The starting design was a nanobody of 122 residues, modelled against a helical surface of the Sigma-70 region 2 domain protein from Granulicella tundricola. All structures and outcomes described here were computed, and none was measured. Numbering runs sequentially along each chain and follows no antibody scheme.

Target sequence: MSTAGVFAQSDAILFARVQAGDEKVMGLLYDLYSSVVYSIALAVVSSTDNAEDVLHETFMQLWREPTSFALRDGSLKASLATSTFRRAVQVRDKYQAAAFTASKNKEETL

Starting nanobody: EVQLQASGGGFVQPGGSLRLSCAASGAPFLLYDMGWFRQAPGKEREFVSAIRWLEGGDHYYADSVKGRFTISRDNSKNTVYLQMNSLRAEDTATYYCAWIDSRYSSGDKIYWGQGTQVTVSS

The two are predicted to dock like this:
């Protein structure tokens, strides 16, 4: 008998519990998927502080606006990965723009 | 709806110890910074201690309690603790558990529970 036959609840069931306002299921989802979410975020932003922000924002969005996630092919993991990548790119792009502006300002004062 | 229940207050002599607990519900505890504030009669509510949401994250203390108080959290029990040692009369106050959402850009959004009374007197 495989471990898949001795179940933790499926992504669909866990996601339905989030939609029902079961805040304790967020701990289960964090345990299951935080490592994947963090790894994706860090690969894009290359900053631990920014990756932690992306991690935090992704799970907060899941809690606050679960309807913004879709269970494509029944996988919440895949939806979290997609959301993480999109958010990490946005964070990276904002950081790069801010760093460029700060560099120009520093040159002007010299 | 976020609910916070602080407990563990009481009467204690100077030099004694108390452990405060605050159970939280209504939102995912593990995603929030938690803290303790206190208010003595006729004074402003003041910061005591805070602990970050991320496991292994930073702990913060007001200078007046540093070295005597220890904040901790147990995400499996949705509970934050304040271990108070070497208590002094000046620690007498109502202690409030705080649920801090530090992601808001204009400042932290803070949710307050009901307080628990700590009285340090001989």

The nanobody touched the target with all three binding loops. In CDR1, the backbone of Gly26 hydrogen-bonded to target Glu23, while Pro28, Leu30, Leu31 and Tyr32 lay across a largely hydrophobic patch formed by the target's Met26, Gly27, Tyr30, Phe59, Met60 and Trp63. From CDR2, Trp53 and Leu54 reached the neighboring surface around target Glu52, Leu55 and His56. CDR3 supplied the salt bridges, from Asp101 to target Arg64 and from Arg103 to target Glu57. A script chose the edits, and each candidate was built from the best design so far and compared with it.

The first candidate combined Pro28→Phe in CDR1 with Tyr104→Pro in CDR3. The proline had rested against target Glu23, Met26 and Trp63, while the tyrosine only grazed target Arg64. Computed binding went down, and the candidate had no reliable placement on the target. Proline restricts the backbone, so removing one and introducing another may have reshaped both loops.

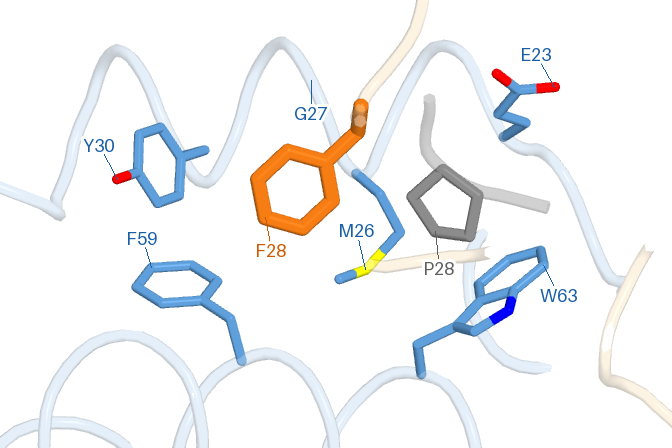
Pro28→Phe near target Glu23, Met26 and Trp63, with the old side chain in gray, the new one in orange and the target's residues in blue. Dashes in these pictures mark polar contacts in a single prediction; the text goes by what most predictions agree on, which may be fewer bonds.

Next came Leu31→Tyr with Asp101→Ser. Leu31 had lain against target His56, Phe59 and Met60, with its backbone hydrogen-bonded to His56, and Asp101 had paired with target Arg64. This candidate was predicted to bind worse, and its position was uncertain. Tyrosine may be too long or polar for the leucine's place, and serine cannot form a salt bridge. Either could explain the loss.

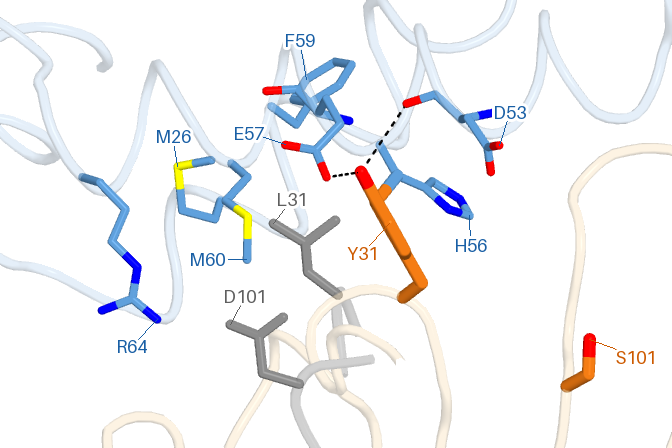
Leu31→Tyr and Asp101→Ser with target His56, Phe59, Met60 and Arg64.

Another candidate paired Leu31→Tyr with Asp101→Leu, altering the same hydrophobic contact and the same bridge to target Arg64. The combination was predicted to be harmful, again without a dependable pose. Neither a polar nor a greasy replacement for the aspartate had suited, but both candidates also carried Tyr31, so the cost of losing the charge remained unknown.

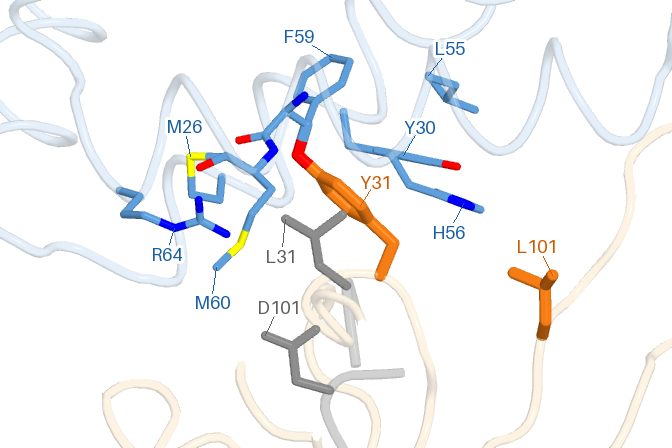
Leu31→Tyr and Asp101→Leu beside target His56, Phe59, Met60 and Arg64.

Leu31→Val and Tyr32→Phe changed adjacent CDR1 residues that both touched target Met60, with the leucine also reaching His56 and Phe59. Computed binding fell, and no clear arrangement emerged. Valine is shorter than leucine and may not reach as far into the patch, although the loss of the tyrosine's hydroxyl could also have mattered.

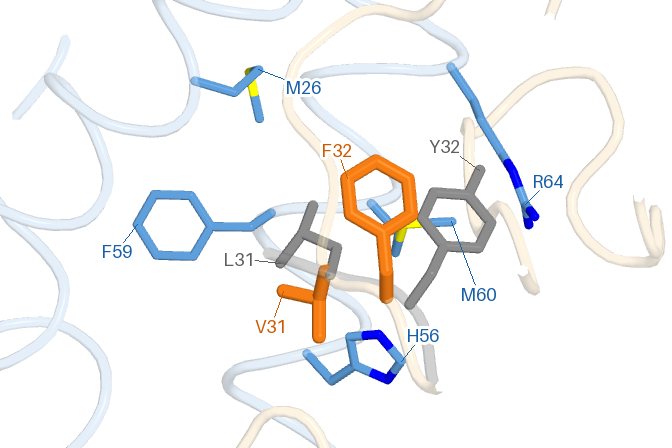
Leu31→Val and Tyr32→Phe, overlaid on the earlier pose, near target His56, Phe59 and Met60.

The next candidate carried Leu30→Phe in CDR1 and Ala50→Val in CDR2. The leucine had sat against target Gly27 and Tyr30, and the alanine had no lasting contact with the target. Together the edits were predicted to be advantageous, and both were carried forward in the new best design so far. Phe30 kept the leucine's contacts and added target Met26, while Val50 stayed out of the interface. A glycine in a helix leaves a shallow hollow that a flat ring can cover, which makes the phenylalanine the likelier contributor, though the valine may have helped from within the nanobody.

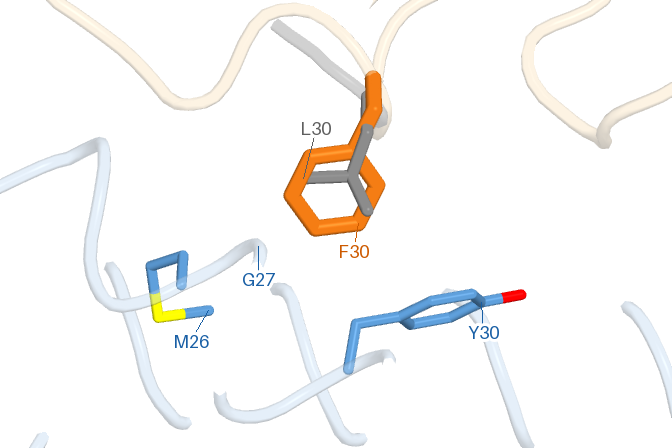
Leu30→Phe against target Met26, Gly27 and Tyr30.

In CDR2, Trp53→Asn was tried with Leu54→Tyr. The tryptophan had spanned target Tyr30, Leu55 and His56, and the leucine had leaned on target Glu52. The pair was predicted to be damaging and left the binding position unresolved. A small, polar asparagine offers little of tryptophan's broad nonpolar face, a plausible cause that could not be separated from the change next door.

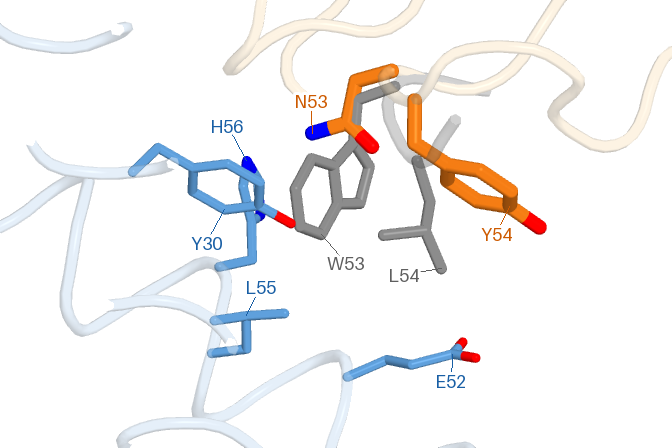
Trp53→Asn and Leu54→Tyr, overlaid on the earlier pose, with target Tyr30, Glu52, Leu55 and His56.

Phe30→Tyr, made alone, added a hydroxyl to the binder ring that covered target Met26, Gly27 and Tyr30. Computed binding dropped sharply, and the nanobody could no longer be placed with confidence. The site may have no room at the tip of the ring, or the hydroxyl may have had to shed water without finding a hydrogen-bond partner.

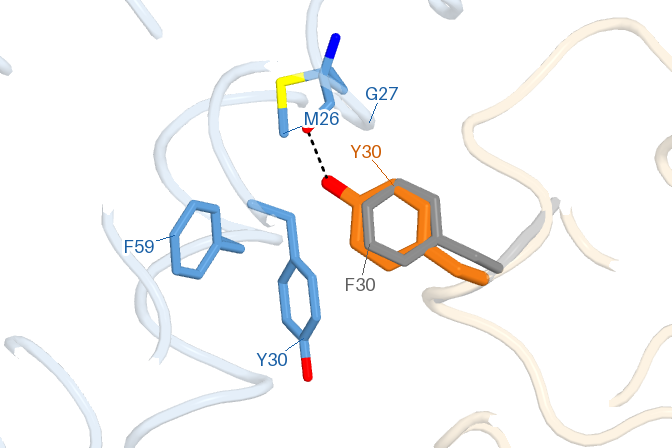
Phe30→Tyr near target Met26, Gly27, Tyr30 and Phe59.

Trp53→Leu put a smaller hydrophobic side chain in place of the rings lying on target Tyr30, Leu55 and His56. This candidate was predicted to bind much worse and had no trustworthy pose. Because the edit stood alone, it suggested that greasiness was not enough here. As with the asparagine, the tryptophan's width and aromatic face were probably missed.

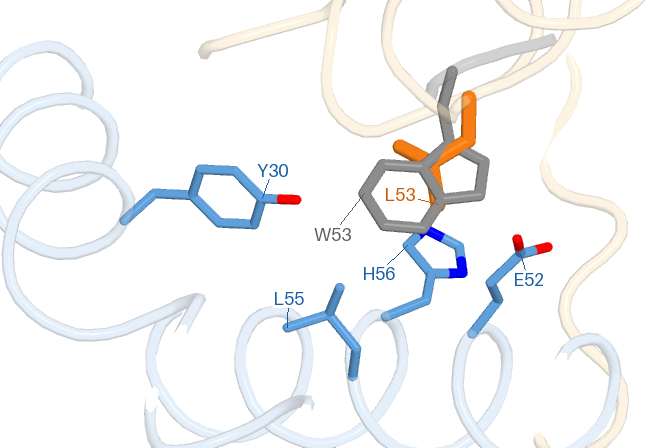
Trp53→Leu, overlaid on the earlier pose, beside target Tyr30, Leu55 and His56.

With Phe30→Ser, the binder's ring over target Met26, Gly27 and Tyr30 gave way to a short polar side chain. The edit was predicted to be very harmful, with no settled placement. Serine would leave most of that surface uncovered, whereas leucine and phenylalanine could both lay nonpolar bulk against it.

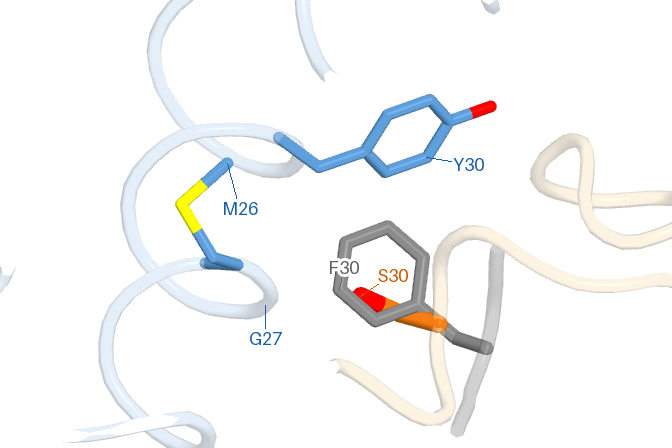
Phe30→Ser with target Met26, Gly27 and Tyr30.

Pro28→Ile was another single edit, at the CDR1 residue nestled against target Glu23, Met26 and Trp63. Computed binding went down steeply, and the pose became uncertain. Isoleucine is hydrophobic too, so the likely loss was proline's compact shape or its hold on the loop's backbone. That reading also fitted the earlier candidate with phenylalanine here.

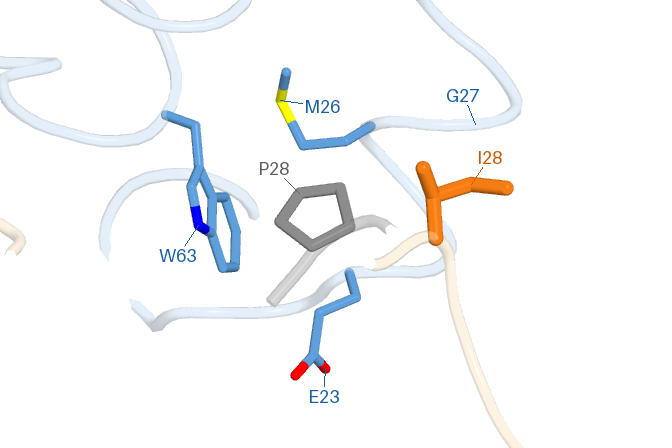
Pro28→Ile beside target Glu23, Met26 and Trp63.

Phe30→Glu was then combined with Arg103→Lys. The phenylalanine covered target Met26, Gly27 and Tyr30, while in the best design so far the arginine was notable only for lying near the like charge of target Arg64. The candidate was predicted to bind far worse, and no convincing complex formed in the model. Lysine preserved the positive charge, so suspicion fell mainly on the glutamate, which would bring a carboxylate onto a nonpolar surface.

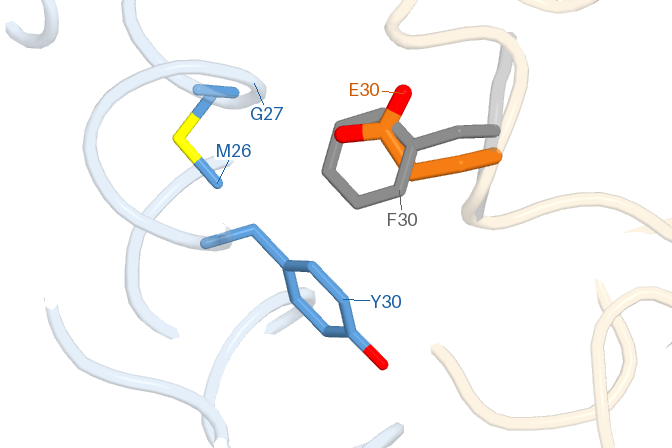
Phe30→Glu, overlaid on the earlier pose, near target Met26, Gly27 and Tyr30.

Gly26→Lys in CDR1 came with Ser102→Arg in CDR3. The binder's glycine had made a backbone hydrogen bond to target Glu23, and the serine had just brushed target His56. Computed binding went up substantially, and this became the best design so far, with both edits kept.

Lys26 lost the hydrogen bond and only skimmed target Glu23 and Trp63. Arg102, however, lay against target His56 and made a backbone hydrogen bond with target Arg64. The binder's unedited Tyr104 gained packing against target His56 and Glu57 and a hydrogen bond to His56, while Leu31 stopped packing against that histidine. The gain probably came from CDR3 settling more closely onto the helix, though the lysine's share was not isolated.

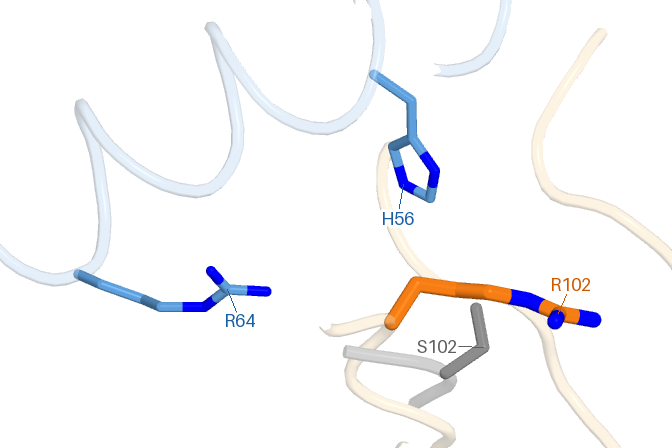
Ser102→Arg with target His56 and Arg64.

The following candidate joined Asp58→Ser in CDR2 to the reversion Arg102→Ser. The aspartate had no consistent target contact, and the arginine engaged target His56 and Arg64. These edits were predicted to be harmful. Ser58 made no steady contact either, and Ser102 merely grazed target Glu57. Tyr104 lost its hydrogen bond to target His56 and its packing against His56 and Asp53, while Leu31 returned to the histidine. This reversal, with Lys26 still present, supported the idea that Arg102 helped position Tyr104, although an effect of Ser58 could not be excluded.

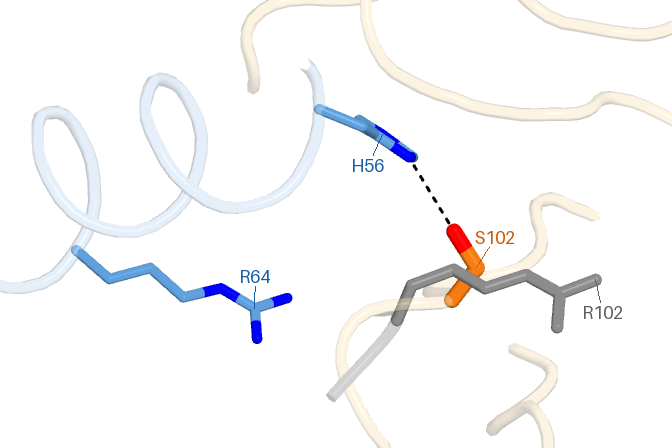
Arg102→Ser near target His56 and Arg64.

Pro28→Leu and Phe30→Trp enlarged the CDR1 residues that between them touched target Glu23, Met26, Gly27, Tyr30 and Trp63. Computed binding fell a long way, and the nanobody's position was left in doubt. Leucine would release the proline's backbone constraint, and tryptophan might overfill a site that had not suited tyrosine. Either could have been enough.

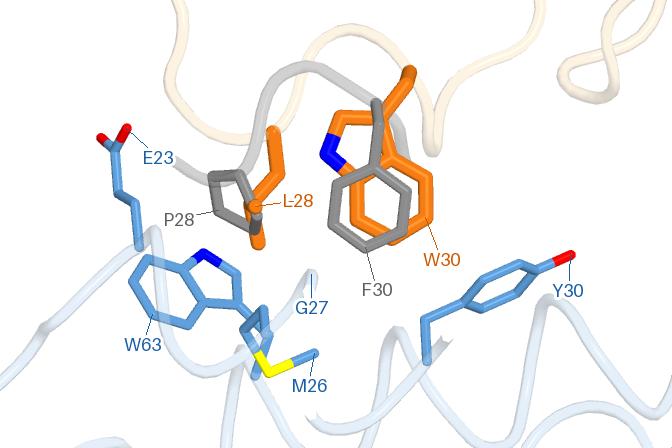
Pro28→Leu and Phe30→Trp with target Glu23, Met26, Gly27, Tyr30 and Trp63.

Leu31→Ile was tested alongside Asp33→Ser. By now the leucine lay on target Phe59 and Met60 and retained its backbone hydrogen bond to His56, while the aspartate had no regular partner on the target. The pair was predicted to be highly damaging, with no reliable pose. Like valine, isoleucine branches next to the backbone, which might disturb the fit. Asp33 could also have been supporting the loop in ways that target contacts would not reveal.

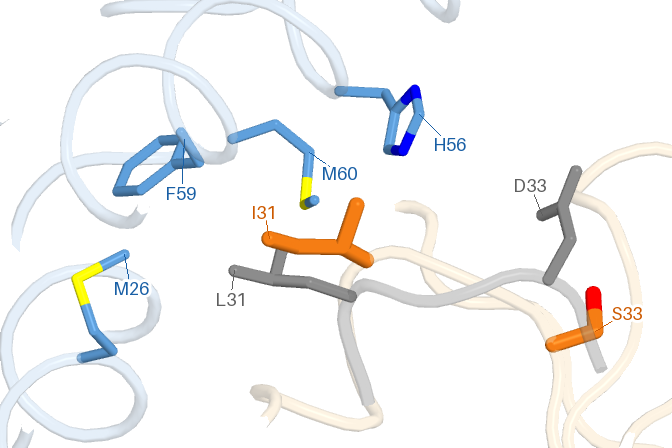
Leu31→Ile and Asp33→Ser near target His56, Phe59 and Met60.

Leu31→Glu changed the same residue beside target His56, Phe59 and Met60, this time with Ser105→Asn at a CDR3 position lacking steady target contact. The candidate was predicted to bind much worse and could not be placed dependably. Burying a charge against phenylalanine and methionine is costly, so the glutamate was the more likely cause.

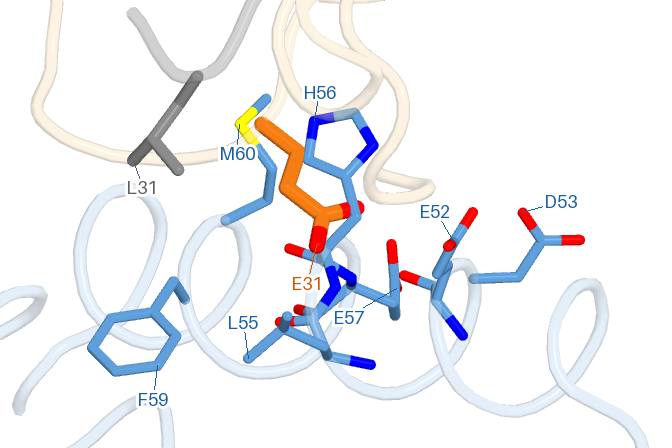
Leu31→Glu, overlaid on the earlier pose, with target His56, Phe59 and Met60.

Asp101→Leu and Tyr104→Ile both fell in CDR3. The aspartate had formed the salt bridge to target Arg64, and the tyrosine had lain along target Asp53, His56 and Glu57, hydrogen-bonding to the histidine. Computed binding went down markedly. The nanobody adopted a different pose, with Leu101 against target His56 and Ile104 against target Ser34 and Tyr38, where it also made a backbone hydrogen bond to Glu52. The original arrangement probably relied on polar interactions that these aliphatic side chains could not supply.

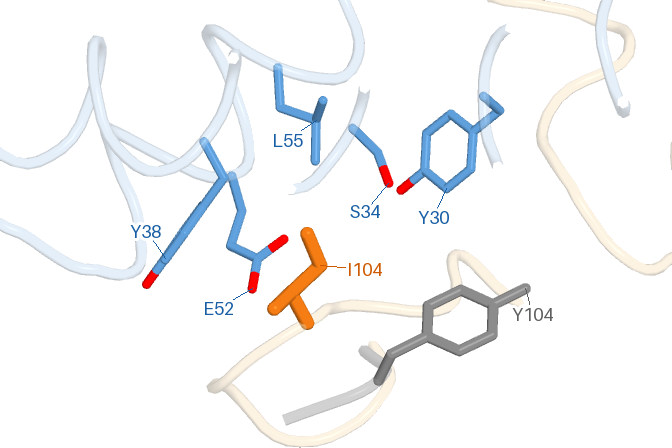
Tyr104→Ile, with the earlier binder overlaid on the candidate's pose, near target Ser34, Tyr38 and Glu52.

Pro28→Met was paired with Tyr104→Asn, replacing the proline by target Glu23, Met26 and Trp63 and the ring along target Asp53, His56 and Glu57. The combination was predicted to be very damaging and gave no clear placement. Flexible methionine would not brace the loop as proline can, and asparagine can hydrogen-bond but lacks tyrosine's reach and packing surface.

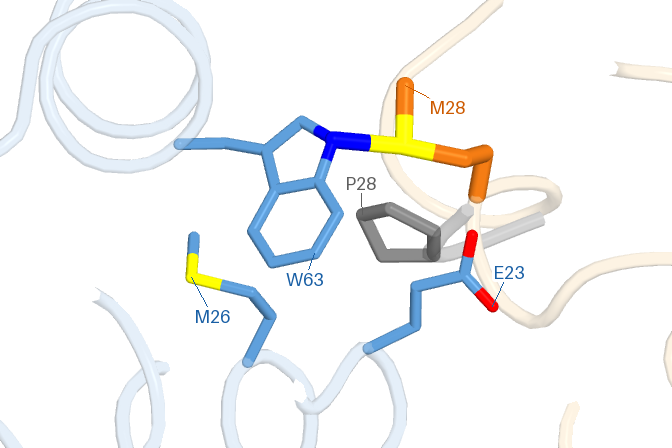
Pro28→Met beside target Glu23, Met26 and Trp63.

Ala27→Gly removed a methyl group from a CDR1 residue that made only glancing contact with target Glu23 and Trp63. The edit was predicted to be helpful and was kept. The binder's new Gly27 formed a backbone hydrogen bond to target Glu23, the partner that position 26 had given up earlier. Glycine allows backbone angles that are difficult for alanine, which probably let the loop turn toward the glutamate.

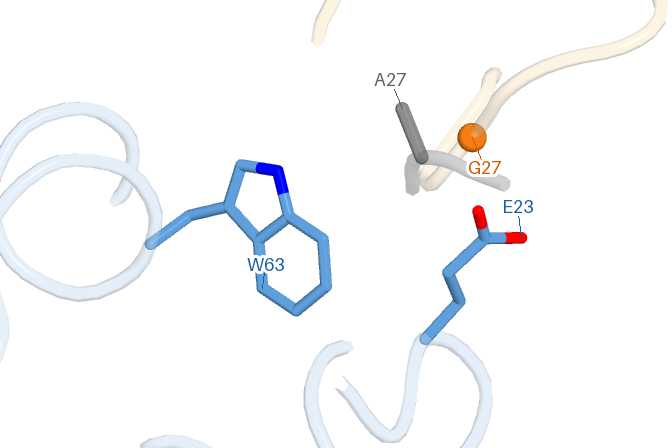
Ala27→Gly with target Glu23 and Trp63.

That candidate was the best design overall, carrying Gly26→Lys, Ala27→Gly, Leu30→Phe, Ala50→Val and Ser102→Arg. It was predicted to bind far better than the starting nanobody, although its modelled interface was only moderately certain.

Final nanobody: EVQLQASGGGFVQPGGSLRLSCAASKGPFFLYDMGWFRQAPGKEREFVSVIRWLEGGDHYYADSVKGRFTISRDNSKNTVYLQMNSLRAEDTATYYCAWIDRRYSSGDKIYWGQGTQVTVSS

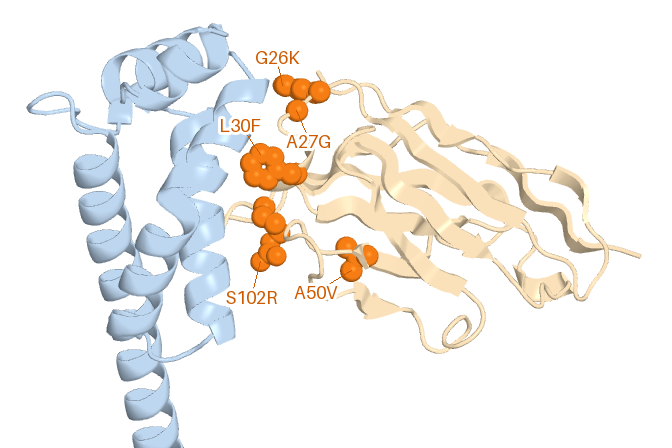
The whole final complex, with the target in pale blue, the binder in pale orange and side chains that differ from the start as orange spheres.

Against this target, the predictions favor a closely fitted, mostly nonpolar CDR1. That means a compact proline at 28 against target Met26 and Trp63, phenylalanine at 30 over target Met26, Gly27 and Tyr30, and a glycine at 27 whose backbone can reach target Glu23. Leu31 and Tyr32 covered the surface around target Phe59 and Met60, though both were only ever edited in pairs. In CDR2, the predictions favor a broad tryptophan at 53 across target Tyr30, Leu55 and His56.

On the more polar side, they favor Arg102 and Tyr104 gathered around target His56, with Asp101 paired to target Arg64. The binder's Arg52 also formed a salt bridge with target Asp53 in the final model, but was never edited. Like charges remained close together, binder Asp58 by target Asp49 and binder Arg103 by target Arg64, and no candidate showed that relieving them would help.

The changes to avoid, by these predictions, are polar or charged groups on the hydrophobic patch, replacing Pro28, shrinking Trp53 and stripping CDR3 of its polar contacts. Chemical similarity was a poor guide, since even one added hydroxyl at binder position 30 brought a large fall in computed binding.